# Fitting a minibinder to a GFA family protein

This site on a GFA family protein from Mesorhizobium poses a mixed chemical problem. Methionines on a helix and a strand, plus a loop proline, offer nonpolar surface, but charged side chains and exposed backbone lie close by. A binder has to accommodate both.

Target sequence: MAHDPIDTLGKATRHNMLVKAECSCGNVRYCRSADLMMVYGGGADPLKLKFDCSRCKPQITITLLEVHPEHLPKRLMIHKPMKGPDGKIHWHTERFRG

Starting minibinder, 94 residues: MSERELREVERWARRLIREFEELAREFAKIAYMKEARKYLRESRNMIKNLRRLLRNLGEYAEYLSIESVRRKLRFHANYVRRFKRVLRRLRRRA

Modelled complex:
Amino acid sequence: MAHDPIDTLGKATRHNMLVKAECSCGNVRYCRSADLMMVYGGGADPLKLKFDCSRCKPQITITLLEVHPEHLPKRLMIHKPMKGPDGKIHWHTERFRG
Amino acid sequence: MSERELREVERWARRLIREFEELAREFAKIAYMKEARKYLRESRNMIKNLRRLLRNLGEYAEYLSIESVRRKLRFHANYVRRFKRVLRRLRRRA
């Protein structure tokens, strides 16, 4: 039980986890695992997701985080992917409310 | 989410699929126009996206918030309205 790896977005969603993507240039994005799962599928590996950082060729570090309000920024913005009719991902930002 | 909420959003998603299926049929009738072929393709893409959403709802309902799903459905509903406007415009030119 305690050693079941969280290696899919489905598992991450069941644990209500956030996906933190950190670019070497300092940009940081937080996504709900559930929002990513609805786009990329429940079988997708969250650590293999591709996040772009404009104007650099960064190493992206991806971390899975549990939602603990005392350990998260108070003004947390999350990025939400939505697949448009053109097949491209349209990213929306919204305030994280829990 | 609750079972009632799940049934609500599943019905809504299926309605949206039917809307895009009708749009695809209508765009196919005028597919000699290049722009109509674009919207035919895009309508089919939205059907695929909505079918994926339905599969995910069936498997992950208890971990999903109703508001998040409603927002995704509104996103798709907005495109139904936009595509209907395009269809009317193209028909005037047909």

The binder's second helix runs from target Pro85 past Met38 to Arg14, while its third faces target Lys80, Met82 and Pro85. All structures and binding effects here, however believable, are computed rather than measured. Each step modifies the best design so far, and changes carry forward only where stated.

## Step 1

With histidine in place of Met46, glutamine in place of Arg52 and tyrosine in place of Ser68, the modelled interface deteriorates sharply. The tyrosine engages target Ala34, Asp35 and Met38, but the binder shifts and loses backbone hydrogen bonds to target Lys83 and Pro85, which may outweigh that gain.

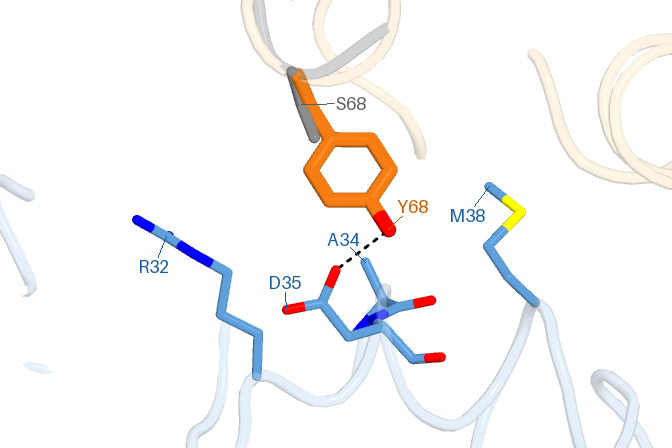
Tyrosine (orange) in place of Ser68 (gray), with target Ala34, Asp35 and Met38 (blue) and the old binder overlaid on the new pose. Throughout, dashed lines are the polar contacts of just the one model drawn; the text counts only contacts that most of the models share.

## Step 2

Histidine in place of Arg71 is predicted to strengthen binding and is kept. The arginine pairs with target Glu94 but sits near the like-charged Lys80. Histidine instead hydrogen-bonds to that lysine and lies against it, apparently a worthwhile exchange.

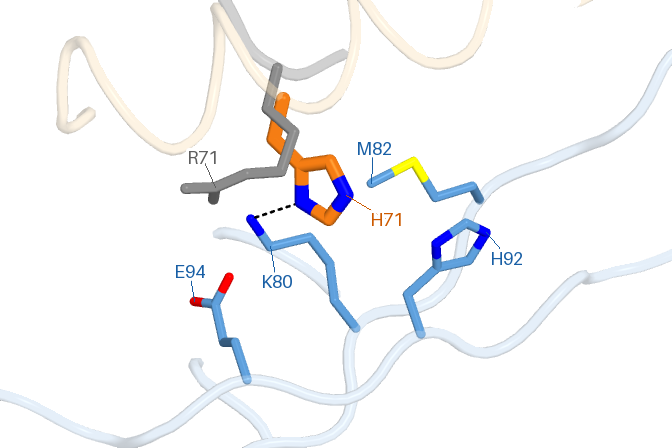
Histidine in place of Arg71, with target Lys80, Met82 and Glu94.

## Step 3

Asparagine in place of Glu42, histidine in place of Leu53, tryptophan in place of Phe75 and phenylalanine in place of Tyr79 leave the score about level. Target Pro85, Met38 and Met82 all remain covered, which may explain the tolerance.

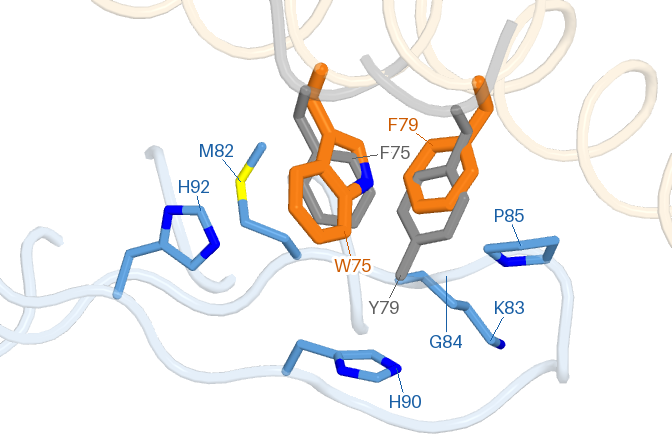
Tryptophan in place of Phe75 and phenylalanine in place of Tyr79, with target Met82 and Pro85.

## Step 4

Phenylalanine in place of Lys72 makes little difference to predicted binding. The ring adds target Met82 to the lysine's contact with Met38, but losses elsewhere, including binder Ser68's hydrogen bond to target Asp35, may offset this.

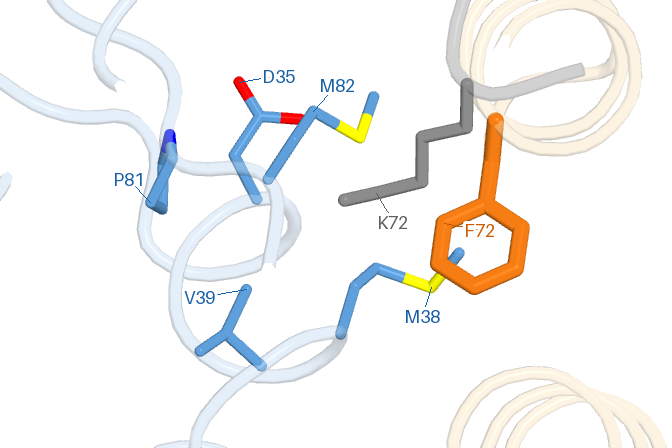
Phenylalanine in place of Lys72, with target Met38 and Met82.

## Step 5

With tyrosine in place of Glu42, aspartate in place of Ser68 and phenylalanine in place of Lys72, the modelled interface improves, and all three carry forward. Tyrosine reaches target Asp86 as well as Pro85. Aspartate trades a hydrogen bond to target Asp35 for a salt bridge to Lys80. Since the phenylalanine alone is neutral, the gain probably needs at least one of its companions.

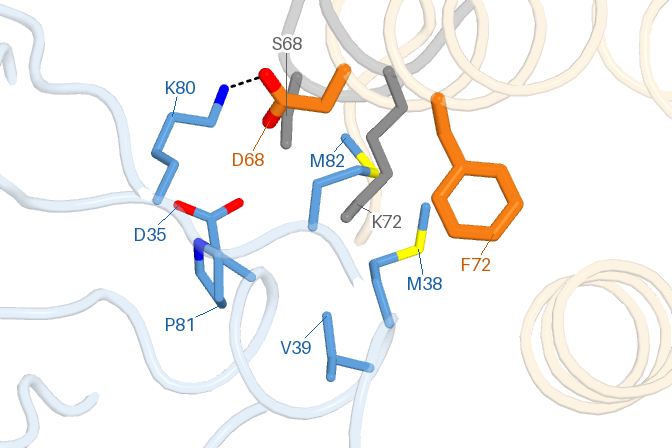
Phenylalanine in place of Lys72 and aspartate in place of Ser68, with target Met38, Lys80 and Met82.

## Step 6

Aspartate in place of Glu59, glycine in place of Tyr63, glutamine in place of Phe75 and isoleucine in place of Phe83 are predicted to weaken binding. Three aromatic rings disappear along with a salt bridge to target Arg14, so the cost may be shared.

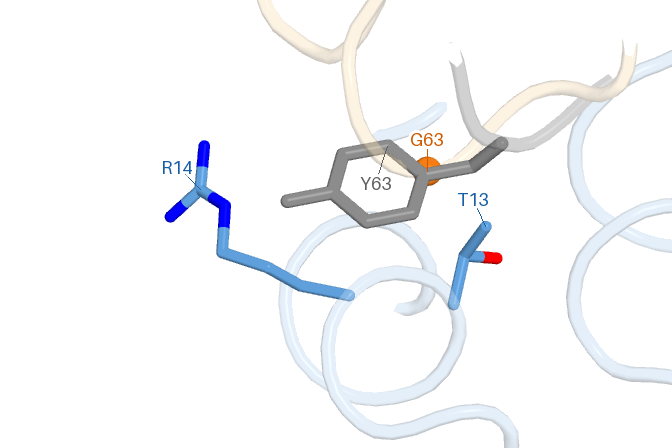
Glycine in place of Tyr63, with target Thr13 and Arg14.

## Step 7

Isoleucine in place of Glu59, leucine in place of Tyr60, arginine in place of Glu67 and methionine in place of His71 are together superior by the score and join the best design so far. The first two cover target Ala34, Met37 and Met38, arginine pairs with target Glu94, and methionine rests on target Met82 and His92, which histidine only grazes. Closer nonpolar packing and the new salt bridge could both contribute.

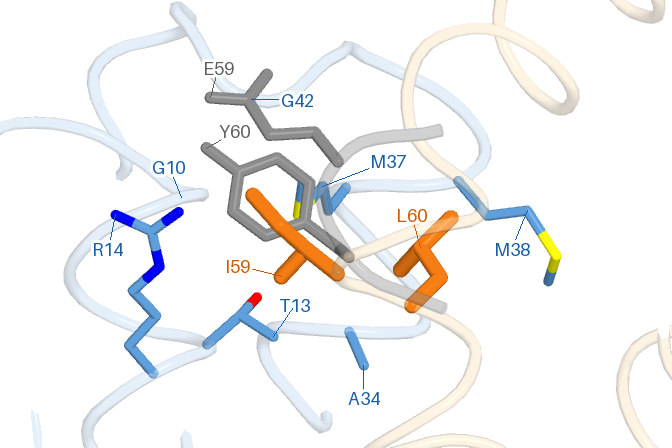
Leucine in place of Tyr60 and isoleucine in place of Glu59, with target Arg14, Ala34, Met37 and Met38.

## Step 8

Valine in place of Met46, histidine in place of Phe75 and asparagine in place of Tyr79 are predicted to weaken binding greatly. Target Pro85 stays in contact, while histidine retains only Met82 of the phenylalanine's target partners. Smaller or more polar side chains may cover this nonpolar patch poorly.

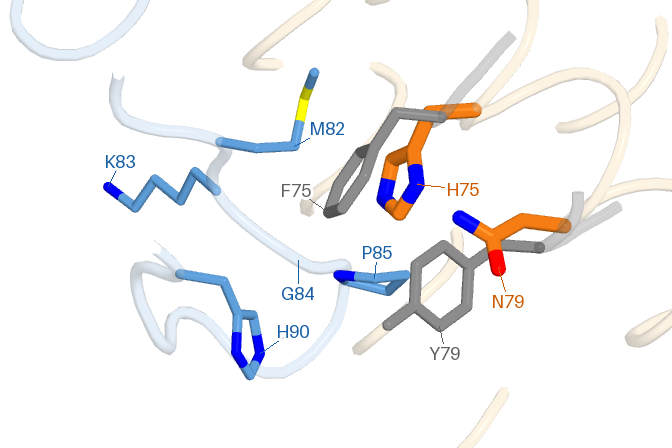
Histidine in place of Phe75 and asparagine in place of Tyr79, with target Met82 and Pro85.

## Step 9

A variant with isoleucine in place of Asn45, isoleucine in place of Phe72, lysine in place of Phe75 and methionine in place of Tyr79 is far inferior by the score. It cannot be placed reliably on the target, so its contacts are unknown. Losing three rings and putting a charge near target Met82 are possible causes.

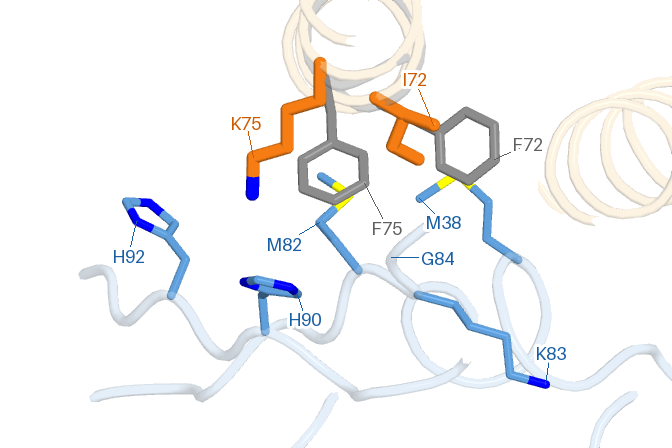
Lysine in place of Phe75 and isoleucine in place of Phe72, overlaid on the earlier pose, with target Met38 and Met82.

## Step 10

With tryptophan in place of Ile59, histidine in place of Tyr63 and tryptophan in place of Leu64, the modelled interface deteriorates. Binder positions 59 and 63 both release target Arg14, and a new hydrogen bond to target Asp35 apparently fails to compensate.

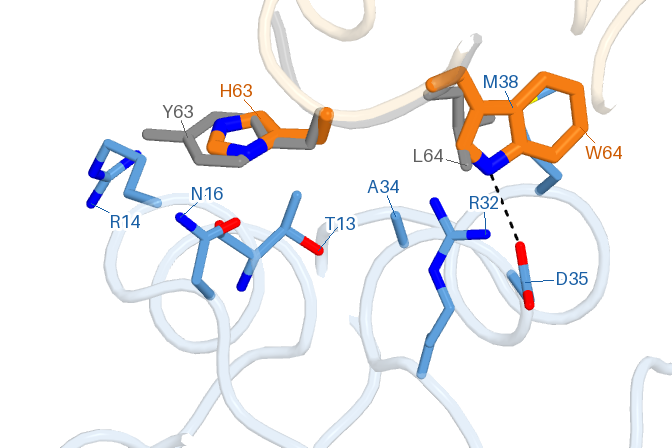
Histidine in place of Tyr63 and tryptophan in place of Leu64, with target Thr13, Arg14 and Asp35.

## Step 11

Methionine in place of Tyr42, asparagine in place of Ile59, serine in place of Tyr63 and isoleucine in place of Met71 prove inferior by the score. Contact thins around target Arg14, Met37, Met82 and Asp86, suggesting a cumulative loss.

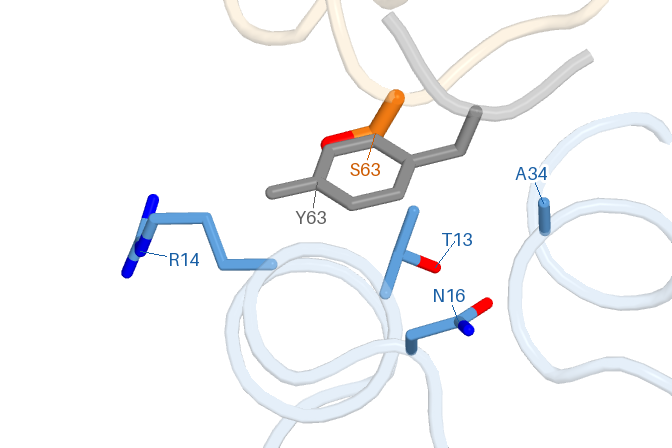
Serine in place of Tyr63, with target Thr13, Arg14 and Asn16.

## Step 12

Lysine in place of Met71 leaves predicted binding essentially unchanged. A salt bridge to target Glu94 may balance both the lost packing against Met82 and His92 and the like charge of target Lys80.

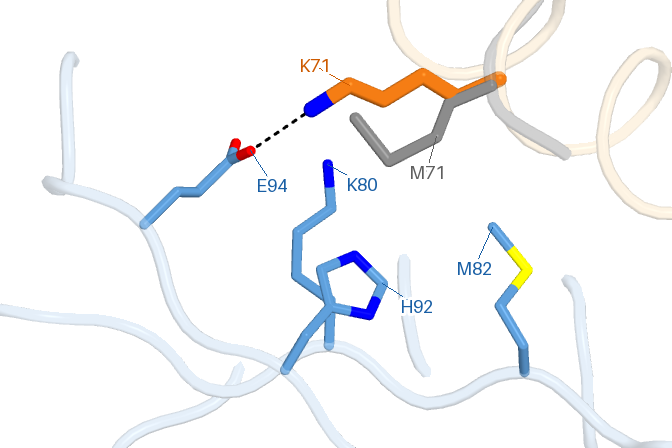
Lysine in place of Met71, with target Lys80, Met82 and Glu94.

## Step 13

Alanine in place of Ile59, leucine in place of Asp68, lysine in place of Met71 and leucine in place of Phe75 make the modelled interface deteriorate severely. Salt bridges to target Arg32 and Lys80 vanish, and binder positions 59 and 75 cover less. The new lysine, harmless alone, may be less welcome without the neighbouring aspartate.

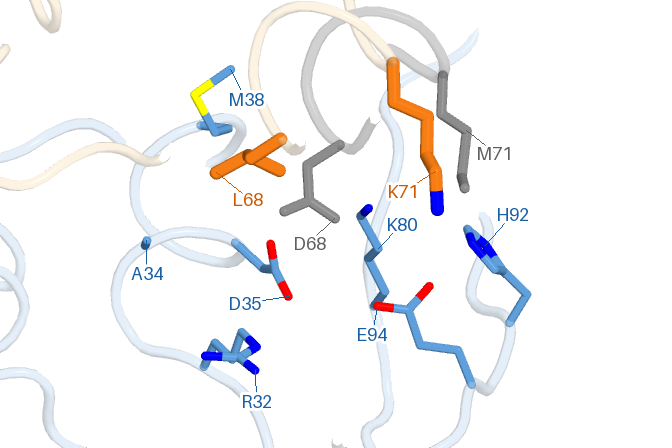
Leucine in place of Asp68 and lysine in place of Met71, with target Arg32, Lys80 and Glu94.

## Step 14

Serine in place of Arg52, tryptophan in place of Leu53 and glutamine in place of Tyr79 are predicted to weaken binding. The last two keep their partners, but serine seems too short to follow arginine along target Val39 and Tyr40. Binder Met71 also loses its packing.

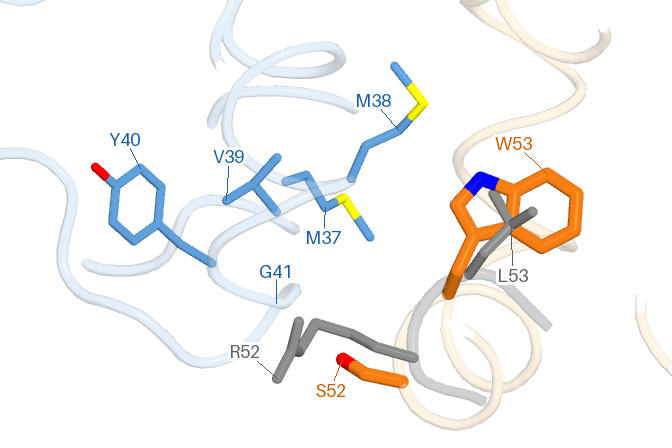
Serine in place of Arg52 and tryptophan in place of Leu53, with target Met38, Val39 and Tyr40.

## Step 15

Valine in place of Asp68 is inferior by the score. This lone change removes the salt bridges to target Arg32 and Lys80, leaving only glancing contact. The carboxylate therefore appears useful despite the target's nearby Asp35 and Glu94.

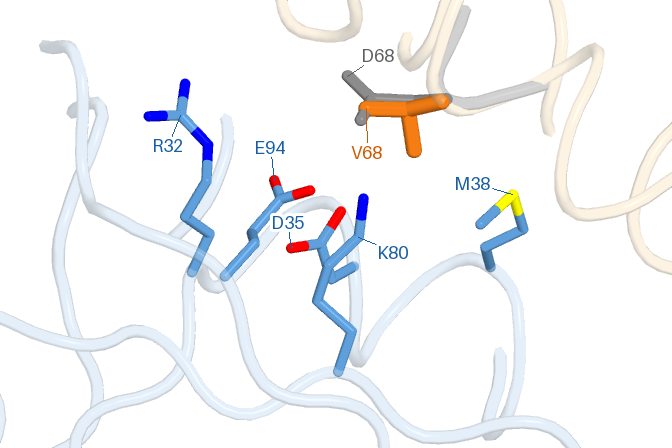
Valine in place of Asp68, with target Arg32, Asp35 and Lys80.

## Step 16

With phenylalanine in place of Arg67, the modelled interface holds about level. The ring finds no lasting partner, suggesting that the lost salt bridge to target Glu94 contributes little.

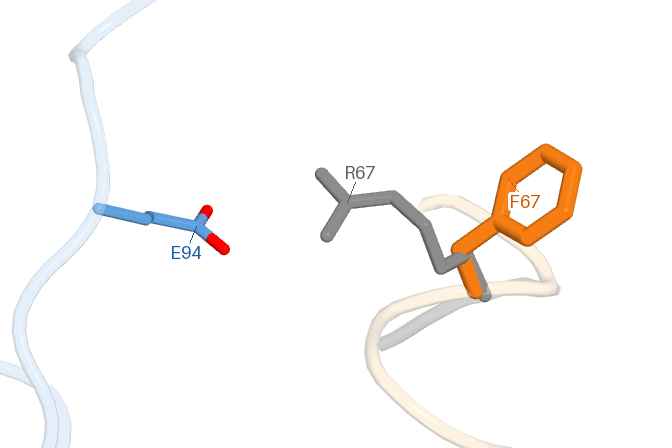
Phenylalanine in place of Arg67, with target Glu94.

## Step 17

Isoleucine in place of Asn49, lysine in place of Arg67, serine in place of Asp68 and tyrosine in place of Phe72 are predicted to weaken binding drastically. Tyrosine gains a backbone hydrogen bond to target Met38, but losing one to target Lys83, plus the salt bridges of binder positions 67 and 68, probably matters more.

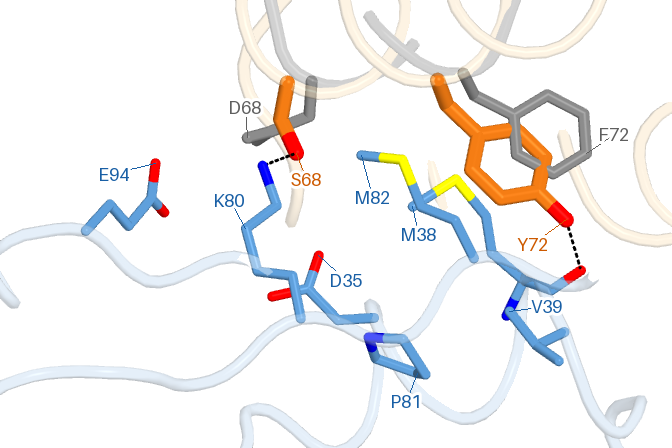
Tyrosine in place of Phe72 and serine in place of Asp68, with target Met38, Lys80 and Met82.

## Step 18

Aspartate in place of Asn56, isoleucine in place of Leu64, tyrosine in place of Phe75 and lysine in place of Phe83 hardly move the score. The first two preserve their contacts, while tyrosine touches only target Met82 and lysine leaves target Pro85. The contacts do not explain why these losses are tolerated.

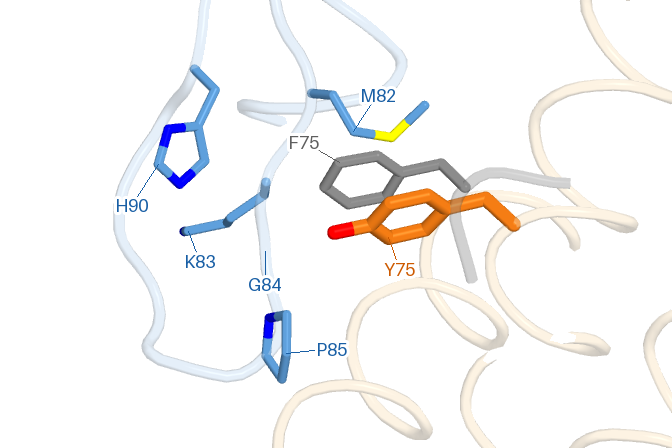
Tyrosine in place of Phe75, with target Met82, Lys83 and His90.

## Step 19

Lysine in place of Arg52 is neutral for predicted binding. Also long and positive, it keeps the backbone hydrogen bond to target Val39 and the contacts with Tyr40 and Gly41, which apparently suffices.

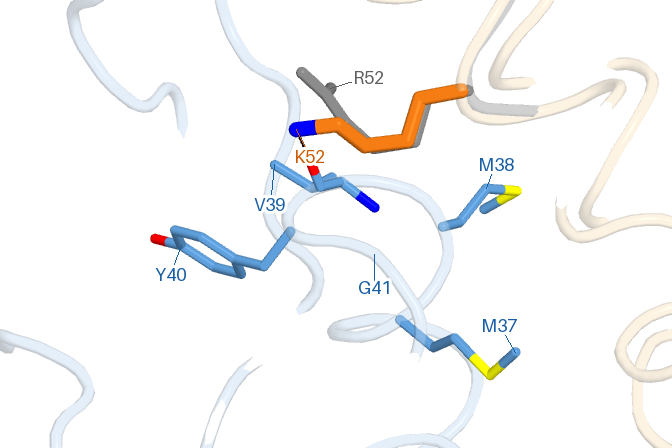
Lysine in place of Arg52, with target Val39, Tyr40 and Gly41.

## What the target wants

The overall best design comes from step 7, includes the changes from steps 2 and 5 except the superseded His71, and is far superior to the start by the score.

Final sequence: MSERELREVERWARRLIREFEELAREFAKIAYMKEARKYLRYSRNMIKNLRRLLRNLGILAEYLSIRDVRMFLRFHANYVRRFKRVLRRLRRRA

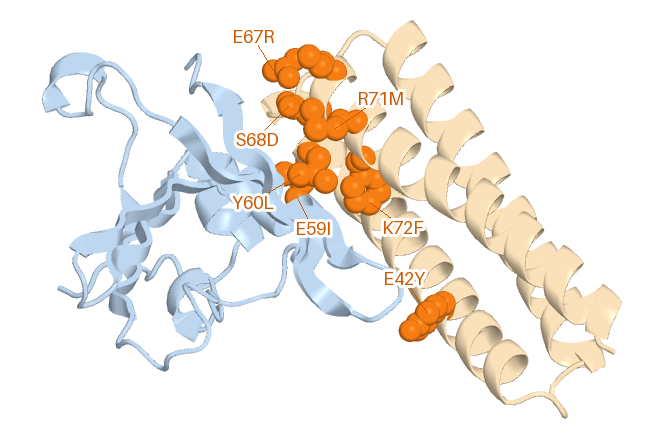
The final complex, with the target pale blue, the binder pale orange and side chains that differ from the start as orange spheres.

The predictions favor a broad nonpolar face. Binder Ile59, Leu60 and Leu64 cover the target helix around Met37 and Met38, and binder Phe72 spans target Met38 and Met82. Large aromatic side chains suit binder positions 75 and 79, over target Met82 and Pro85, with tyrosines at positions 42 and 63 at either end. Most of this evidence comes from grouped changes.

Among polar contacts, they favor aspartate at binder position 68, facing target Arg32 and Lys80, and backbone hydrogen bonds from binder Asn45, Asn49 and an arginine or lysine at 52. Binder positions 67, 71 and 83 allow more variety. The predictions argue against removing the charge at 68, shrinking 52, 59 or 63, or putting smaller or strongly polar side chains at 75 and 79.